A nanobody against a DUF7662 domain from Chloroflexota

A phenylalanine on a β-strand is the landmark of this site on the target, a DUF7662 domain-containing protein from Chloroflexota. Around it lie threonines and isoleucines from neighboring strands, along with several basic side chains. All structures and binding effects here are computed, not measured.

Target sequence: MLMAKYRPLAKFLEDSARTEGTVILSFAQIEDVTGTALPASARAYRSWWGNDSYHVQAVAWRAAGWRVFKVDMGRQVVTFIRAS

Starting nanobody sequence: QVQLQESGGGLVQAGGSLRLSCAASGRTDHIEFMAWFRQTPGKEREFVAAIDASGTITLYADSVKGRLTISRGNAKNTVSLQMNVLKPDDTAVYYCAAITLYRGIQRSYWGQGTQVTVSS

Here is the predicted structure of the unmutated complex.
């Protein structure tokens, strides 16, 4: 499990949960939060953003109580919803 | 500004069904998605279900998956929540929400809520 790479995103979402039920971030904002570039697969495949436990990035936002609702590949925008 | 009007709440026995509706009016052209949340007294408002503007992308809370279905209604900017096999734990005030994104600014709009009461 690549805990460290996406832990800053999980922390950002945990902090947002105090005041927000939904968070919309651009790919660039996610890269700013993580301090590293998104992999090519995140930019190429909508399925990279899926919520199943098979994806290490999904483990991070799910552990924070959030789920990806949708990704808009053209606008490069991801919508997270606090689901637990 | 977006205005939301919920309808369809009421009293139903456990195992029964209800259908909630929500209509959005006003500046609806920037709505990214619509959603249902619910709240019981003394608890935080919790997510139930969401559907995007096209009607093709949905998300459900684990607690309601397989029993509740969100869909786009026949009228533009209308969503419905079909609630089946209802349990007393589903008793709550159900709120409709619309989330907009305009020039990078996210805003949330909320209805007044509709009471759902499930008796055992």
């Amino acid at each position: 499990m690549l805990m460290a790479k996406y832990r800053p995103l999980a922390k950002f979402l945990e902090d947002s949960a105090r005041t927000e039920g939904t968070v919309i971030l651009s790919f660039a904002q996610i890269e700013d939060v993580t301090g590293t570039a998104l992999p090519a697969s995140a930019r190429a495949y909508r399925s990279w953003w899926g919520n199943d436990s098979y994806h290490v990035q999904a483990v991070a936002w799910r552990a924070a109580g959030w789920r990806v609702f949708k990704v808009d590949m053209g606008r490069q925008v991801v919508t997270f919803i606090r689901a637990s | 500004q977006v205005q939301l009007q919920e309808s369809g709440g009421g009293l139903v026995q456990a195992g029964g069904s209800l259908r909630l509706s929500c209509a959005a009016s006003g500046r609806t052209d920037h709505i990214e998605f619509m959603a249902w949340f619910r709240q019981t007294p003394g608890k935080e408002r919790e997510f139930v279900a969401a559907i995007d503007a096209s009607g093709t992308i949905t998300l459900y809370a684990d607690s309601v998956k397989g029993r509740l279905t969100i869909s786009r209604g026949n009228a533009k900017n209308t969503v419905s929540l079909q609630m089946n096999v209802l349990k007393p734990d589903d008793t709550a005030v159900y709120y409709c929400a619309a989330i907009t994104l305009y020039r990078g600014i996210q805003r949330s709009y909320w209805g007044q809520g509709t009471q759902v009461t499930v008796s055992s």

Numbering runs sequentially along each chain, without an antibody scheme. At the start, the binder's Phe33, Ala50, Asp52, Ile57 and Leu59 gather around the target's Phe69, while its CDR3 lies against the target's Thr22 and Ile24. The binder's Glu32 and Asp62 pair with the target's Arg75 and Arg67, respectively. Each mutant is made from the best design so far and compared with it. Every mutation is in the binder.

1. I99E changes a CDR3 isoleucine that rests on the target's Thr22. As a result, much of the predicted affinity is lost, and Ile99 stays. The mutant has no reliable bound arrangement, so its contacts cannot be read. Probably a carboxylate is costly to strip of water in a spot that suits a hydrocarbon side chain.

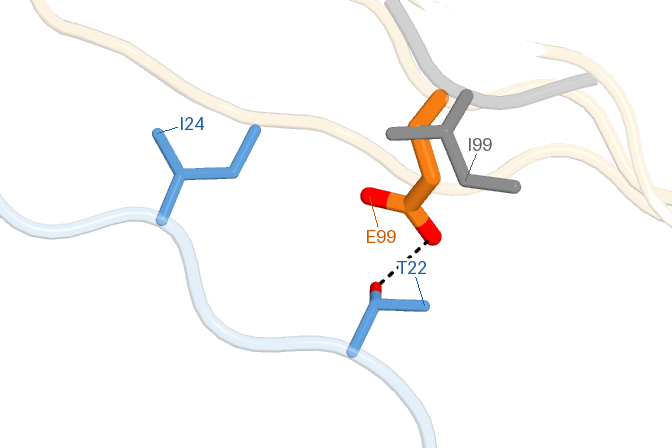
I99E near Thr22 and Ile24, with the old side chain in gray, the new one in orange and the target's residues in blue. In every panel, a dashed line is a polar contact in that particular model; a bond that most other predictions lack is treated as absent in the text.

2. A50I enlarges a CDR2 alanine that sits against the target's Phe69. It renders the binder less sticky in the prediction and is dropped. Ile50 still meets Phe69, but the binder's Phe33 trades the target's Ile81 for Ile24, and its Phe37 picks up the target's Gly21. The extra bulk seems to push the surrounding packing out of place.

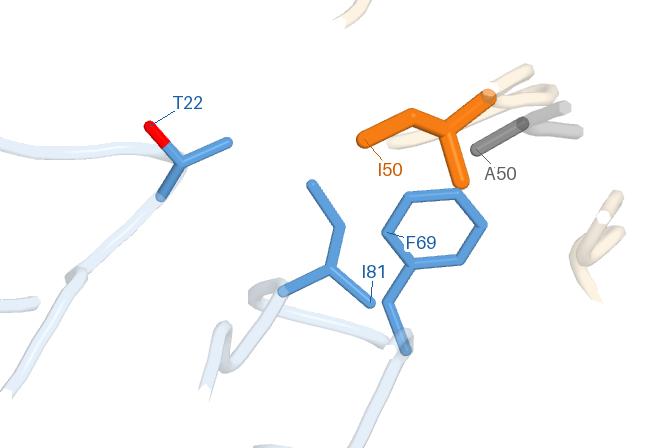
A50I with the target's Thr22, Phe69 and Ile81.

3. L101T replaces a CDR3 leucine that lies on the target's Ile24. Bearing this substitution, the binder is predicted to bind far less strongly, so Leu101 remains. No dependable pose emerges. Threonine is short and branches close to the backbone, and it may simply fail to reach across and cover Ile24.

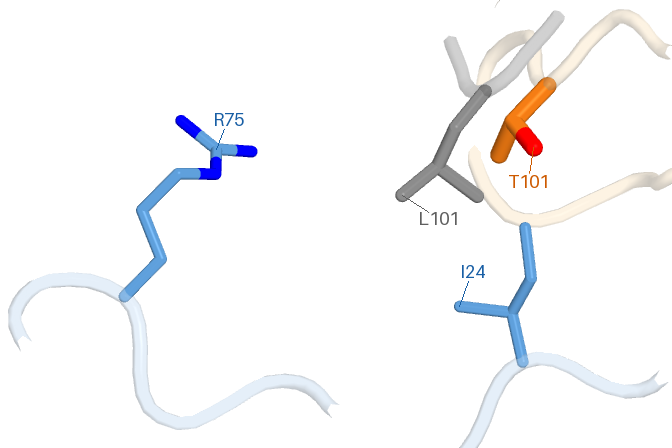
L101T with the target's Ile24 and Arg75.

4. E32L removes the CDR1 carboxylate that forms a salt bridge with the target's Arg75. Modeling suggests that the binder loses a great deal of affinity, and Glu32 is kept. Leu32 only grazes the target's Ile24, while the binder's Gln106 gives up its hydrogen bonds to the Thr22 side chain and the Ile24 backbone. The charge pair may help hold this whole edge in register.

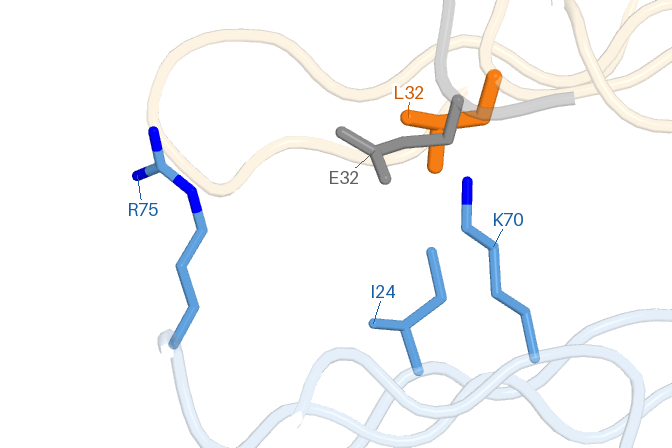
L32 replacing glutamate (E32L), with the target's Ile24, Lys70 and Arg75.

5. L59V shortens a CDR2 leucine that spans the target's Arg67, Phe69 and Ile81. After this mutation, the binder is expected to bind much more loosely, and the leucine stays. The complex cannot be placed with confidence. Valine is just as nonpolar in character, so its shorter reach and early branch are the likely trouble.

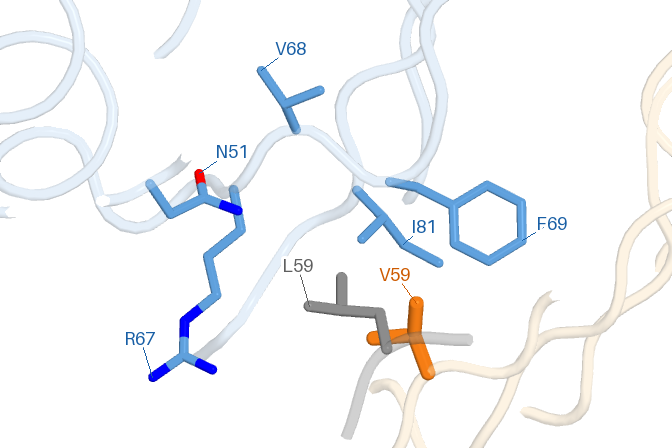
L59V beside the target's Arg67, Phe69 and Ile81.

6. G104L adds a side chain at a CDR3 glycine that has no consistent contact with the target. Introducing it increases the predicted affinity, and this mutant becomes the best design so far. Leu104 just brushes the target's Val77, which is too little to explain the gain by itself. Replacing a flexible glycine may also steady the loop.

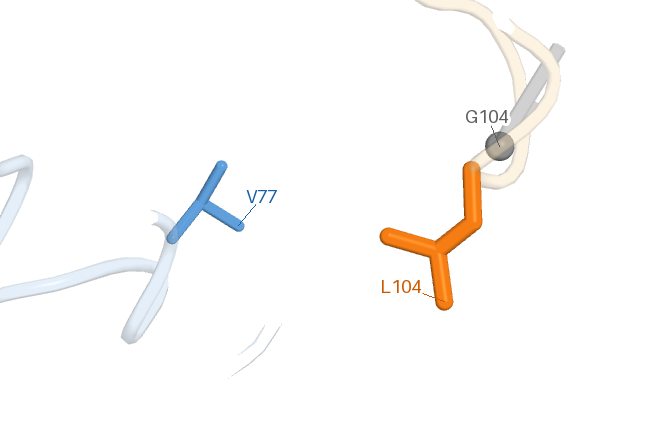
G104L with the target's Val77.

7. Q106L takes the amide from a CDR3 glutamine that hydrogen-bonds to the backbone of the target's Thr22 and Ile24 and to the Thr22 side chain, while also leaning on Ile24. As a result, computed affinity is lost, and Gln106 is retained. Leu106 lies along Thr22, Val23 and Ile24 but makes no hydrogen bonds. The binder's Glu32 also lets go of Arg75, its Phe33 of Thr79 and its Ile99 of Thr22. Nonpolar contact apparently cannot replace an amide matched to the strand's backbone.

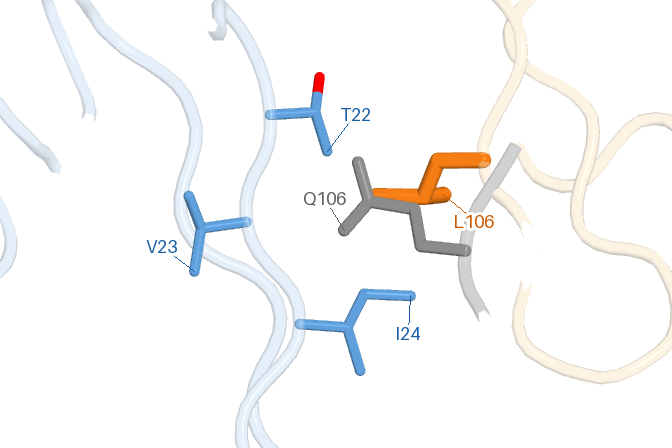
Q106L along the target's Thr22, Val23 and Ile24.

8. I99V trims one carbon from the isoleucine resting on the target's Thr22. This leaves the modeled binder about as sticky as before, and the mutation is not carried forward. Val99 makes only glancing contact with Thr22 and Ile24. A branched, nonpolar side chain appears to be enough here, even without a snug fit.

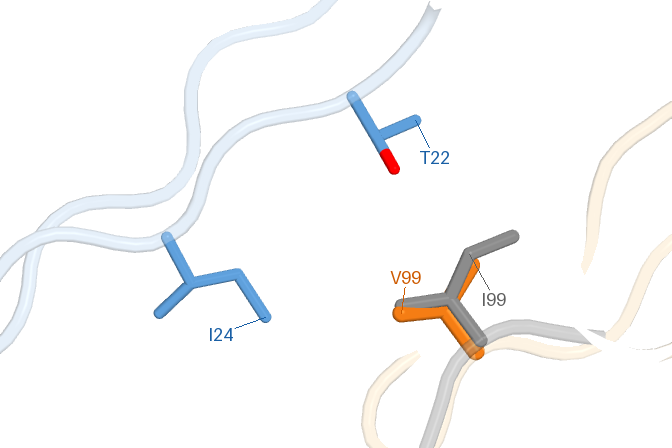
I99V with the target's Thr22 and Ile24.

9. S replaces the same isoleucine in I99S, putting a small hydroxyl side chain by the target's Thr22. With this substitution, the binder is predicted to bind less strongly, so Ile99 stays. Ser99 does hydrogen-bond to Thr22. The binder's Glu32 and Phe33 also gain contact with Ile24, and its Phe37 with Gly21, yet none of this compensates. Taken with glutamate and valine, the result suggests that nonpolar bulk matters more here than a polar partner for the threonine.

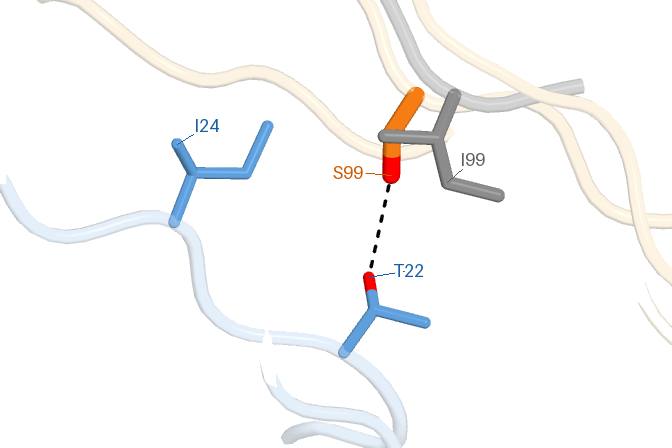
I99S with the target's Thr22 and Ile24.

10. E32M puts a flexible, uncharged side chain in place of the glutamate paired with the target's Arg75. Modeling points to a large loss of affinity, and the mutation is set aside. No convincing complex is obtained. Methionine has roughly the reach of glutamate and still fares badly, as leucine does, which implicates the missing charge.

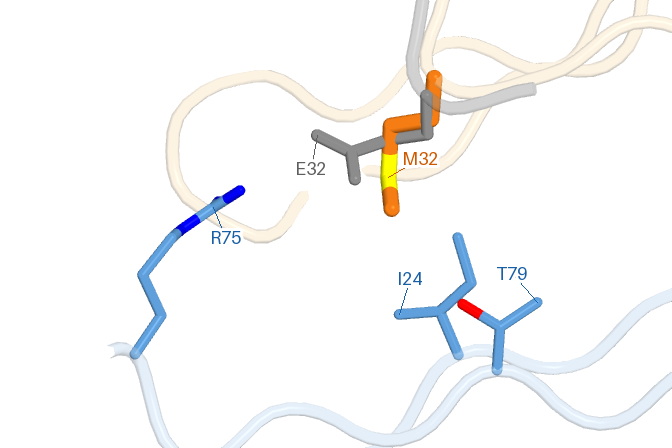
E32M with the target's Ile24, Arg75 and Thr79.

11. L59H swaps in an imidazole for the CDR2 leucine, which in the best design so far touches the target's Phe69 and Ile81. Afterward, the binder likely binds far more loosely by prediction, and Leu59 is kept. His59 meets Arg67 and Phe69. The binder's Phe33 comes off Ile81 and its framework Phe47 off Ala83, although Phe37 gains Gly21 and Gln106 gains Val23. A rigid, polar ring may sit poorly here and unsettle the nearby packing.

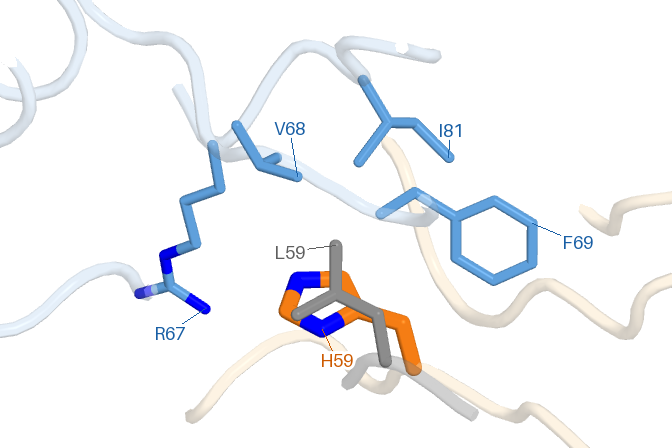
L59H beside the target's Arg67, Phe69 and Ile81.

12. I51V shortens a CDR2 isoleucine that only skims the target's Phe69. Introducing it leaves the predicted affinity essentially unchanged, and Ile51 stays. Val51 makes the same marginal contact. This side chain probably contributes little to the interface, so losing a carbon hardly registers.

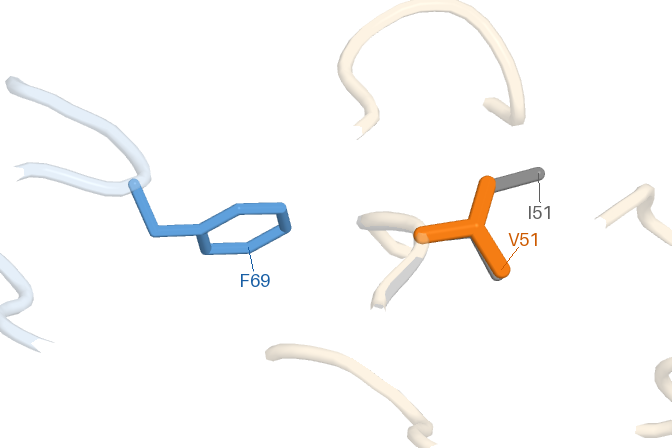
I51V with the target's Phe69.

13. L59V is tried again, now in the presence of Leu104, with the outgoing leucine lying on the target's Phe69 and Ile81. The result is a steep fall in computed affinity, and the mutation is discarded. Once more there is no trustworthy pose. Seeing this in both backgrounds supports the idea that valine is too short for the position.

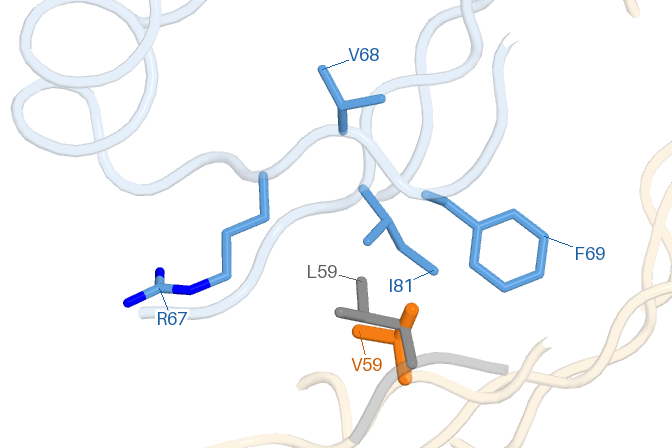
L59V with the target's Arg67, Val68, Phe69 and Ile81.

14. Q106W sets a large indole in place of the glutamine that hydrogen-bonds to the target's Thr22 and Ile24. It makes the binder less sticky in the model, so Gln106 remains. Trp106 covers Thr22, Val23 and Ile24 and keeps a hydrogen bond to the Ile24 backbone, but has none to Thr22. An amide can both donate and accept, whereas the indole nitrogen only donates. As with leucine, broader packing does not seem to repay the lost bonding.

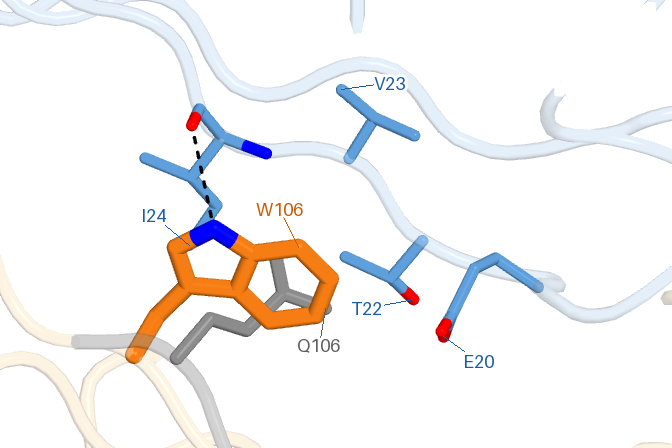
Q106W along the target's Thr22, Val23 and Ile24.

15. F33L removes a CDR1 aromatic ring that touches the target's Thr22, Phe69, Thr79 and Ile81. Bearing this substitution, the binder is predicted to bind more strongly, and the mutant, with G104L+F33L, is now the best design so far. Leu33 keeps only Phe69, and the binder's Gln106 loses its hydrogen bond to the Thr22 side chain. The contacts do not explain the improvement. Possibly the smaller residue relieves crowding between the two surfaces.

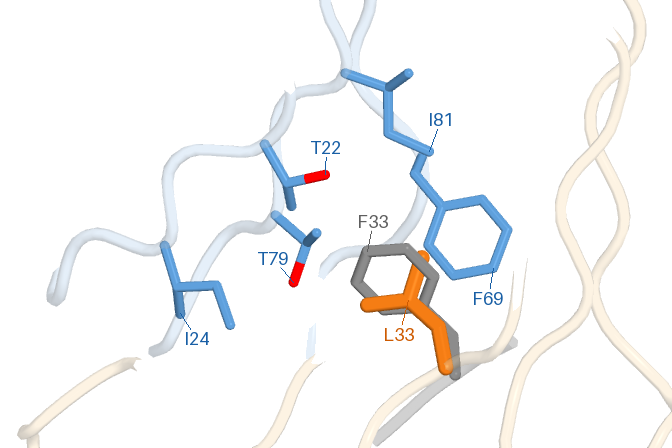
F33L among the target's Thr22, Phe69, Thr79 and Ile81.

16. L59M unbranches the CDR2 leucine, which now contacts the target's Arg67, Phe69 and Ile81. Modeling suggests that the binder gains affinity, and the mutation joins G104L+F33L in the best design so far. Met59 lies on Arg67 and Phe69 and leaves Ile81. Histidine touches the same residues and fares poorly, so the kind of side chain probably decides the matter. A long, pliable, nonpolar one can follow the arginine's stem and the aromatic ring in a way that valine and histidine presumably cannot.

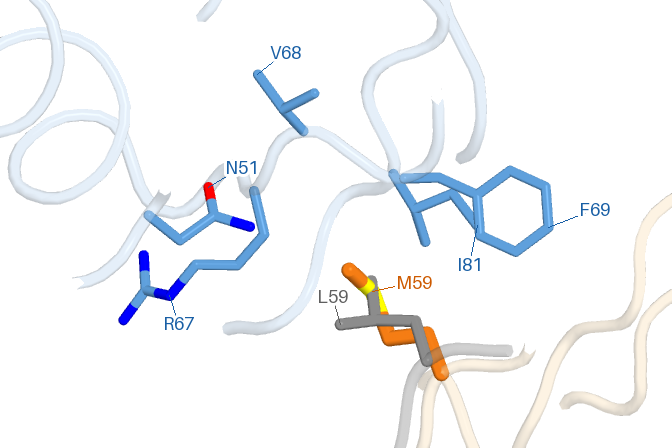
L59M beside the target's Arg67, Phe69 and Ile81.

17. L101E places a carboxylate at the CDR3 leucine covering the target's Ile24. After this mutation, the binder is expected to bind about as before, and Leu101 stays. Glu101 still lies on Ile24 and takes over the salt bridge to Arg75. The binder's Glu32 leaves both residues and pairs with the target's Lys70 instead, while its Leu104 settles on Val77 and its Phe37 leaves Gly21. These exchanges seem to cancel. Unlike threonine, glutamate may be long enough to serve Ile24 with its aliphatic stem.

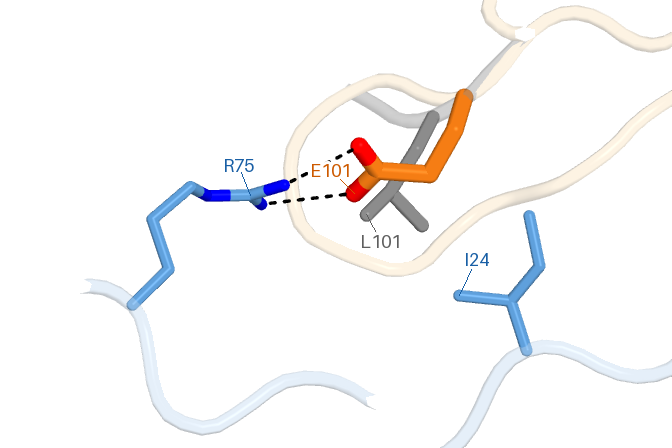
L101E with the target's Ile24 and Arg75.

18. L101F exchanges that same leucine on the target's Ile24 for an aromatic ring. Introducing it leaves the predicted affinity about where it was, and the mutation is not adopted. Phe101 reaches both Ile24 and Val77, while the binder's Leu33 gains Thr79 and its Gln106 gains Val23. The added contacts bring no clear benefit. The position seems to ask for enough length to cover Ile24, and little beyond that.

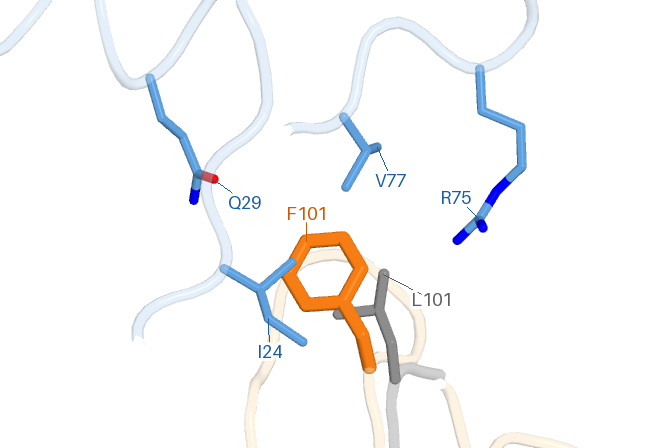
L101F with the target's Ile24, Arg75 and Val77.

The best design overall carries F33L+L59M+G104L. It is predicted to bind far better than the starting nanobody, with a confidently modeled interface.

Final sequence: QVQLQESGGGLVQAGGSLRLSCAASGRTDHIELMAWFRQTPGKEREFVAAIDASGTITMYADSVKGRLTISRGNAKNTVSLQMNVLKPDDTAVYYCAAITLYRLIQRSYWGQGTQVTVSS

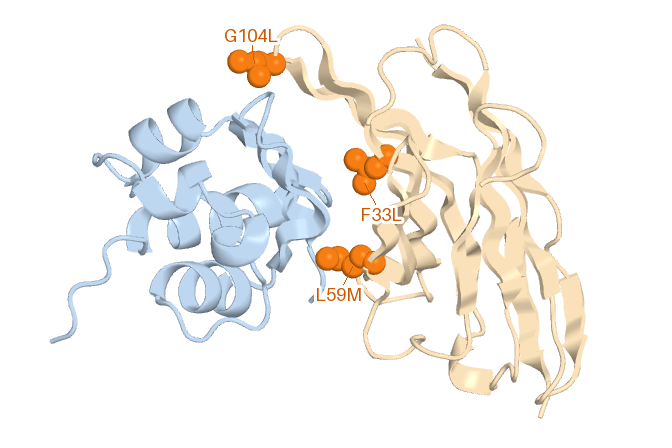
The whole final complex, with the target in pale blue, the binder in pale orange and the side chains that differ from the start as orange spheres.

The predictions favor a binder that surrounds the target's Phe69 with modestly sized, mostly nonpolar side chains. Leucine is preferred to phenylalanine at binder position 33, and alanine to isoleucine at 50. Position 59 does best with a long, flexible methionine lying across Arg67 and Phe69, and valine and histidine are to be avoided there. The binder's Asp52 and Ile57 complete this patch, and its framework residues Phe37 and Phe47 cover the target's Gly21, Ile81 and Ala83, though none of these binder positions is varied.

Along the target's Thr22 and Ile24, the predictions favor glutamine at binder position 106, hydrogen-bonded to the backbone, over leucine or tryptophan. Position 99 suits a branched hydrocarbon, isoleucine or valine, and does poorly with serine or glutamate. Position 101 needs reach toward Ile24: leucine, glutamate and phenylalanine all serve, while threonine does not. Leucine is favored over glycine at 104, although it makes little direct contact.

At the basic rim, the predictions favor keeping a carboxylate on the target's Arg75, supplied by the binder's Glu32, where leucine and methionine are both very costly. The final model also pairs the binder's Asp52 with Lys70 and its Glu44 with Arg82, neither tested by mutation. Extra contact alone is a poor guide on this target. The favored design keeps the backbone hydrogen bonds and the Arg75 charge pair, and packs around Phe69 without crowding it.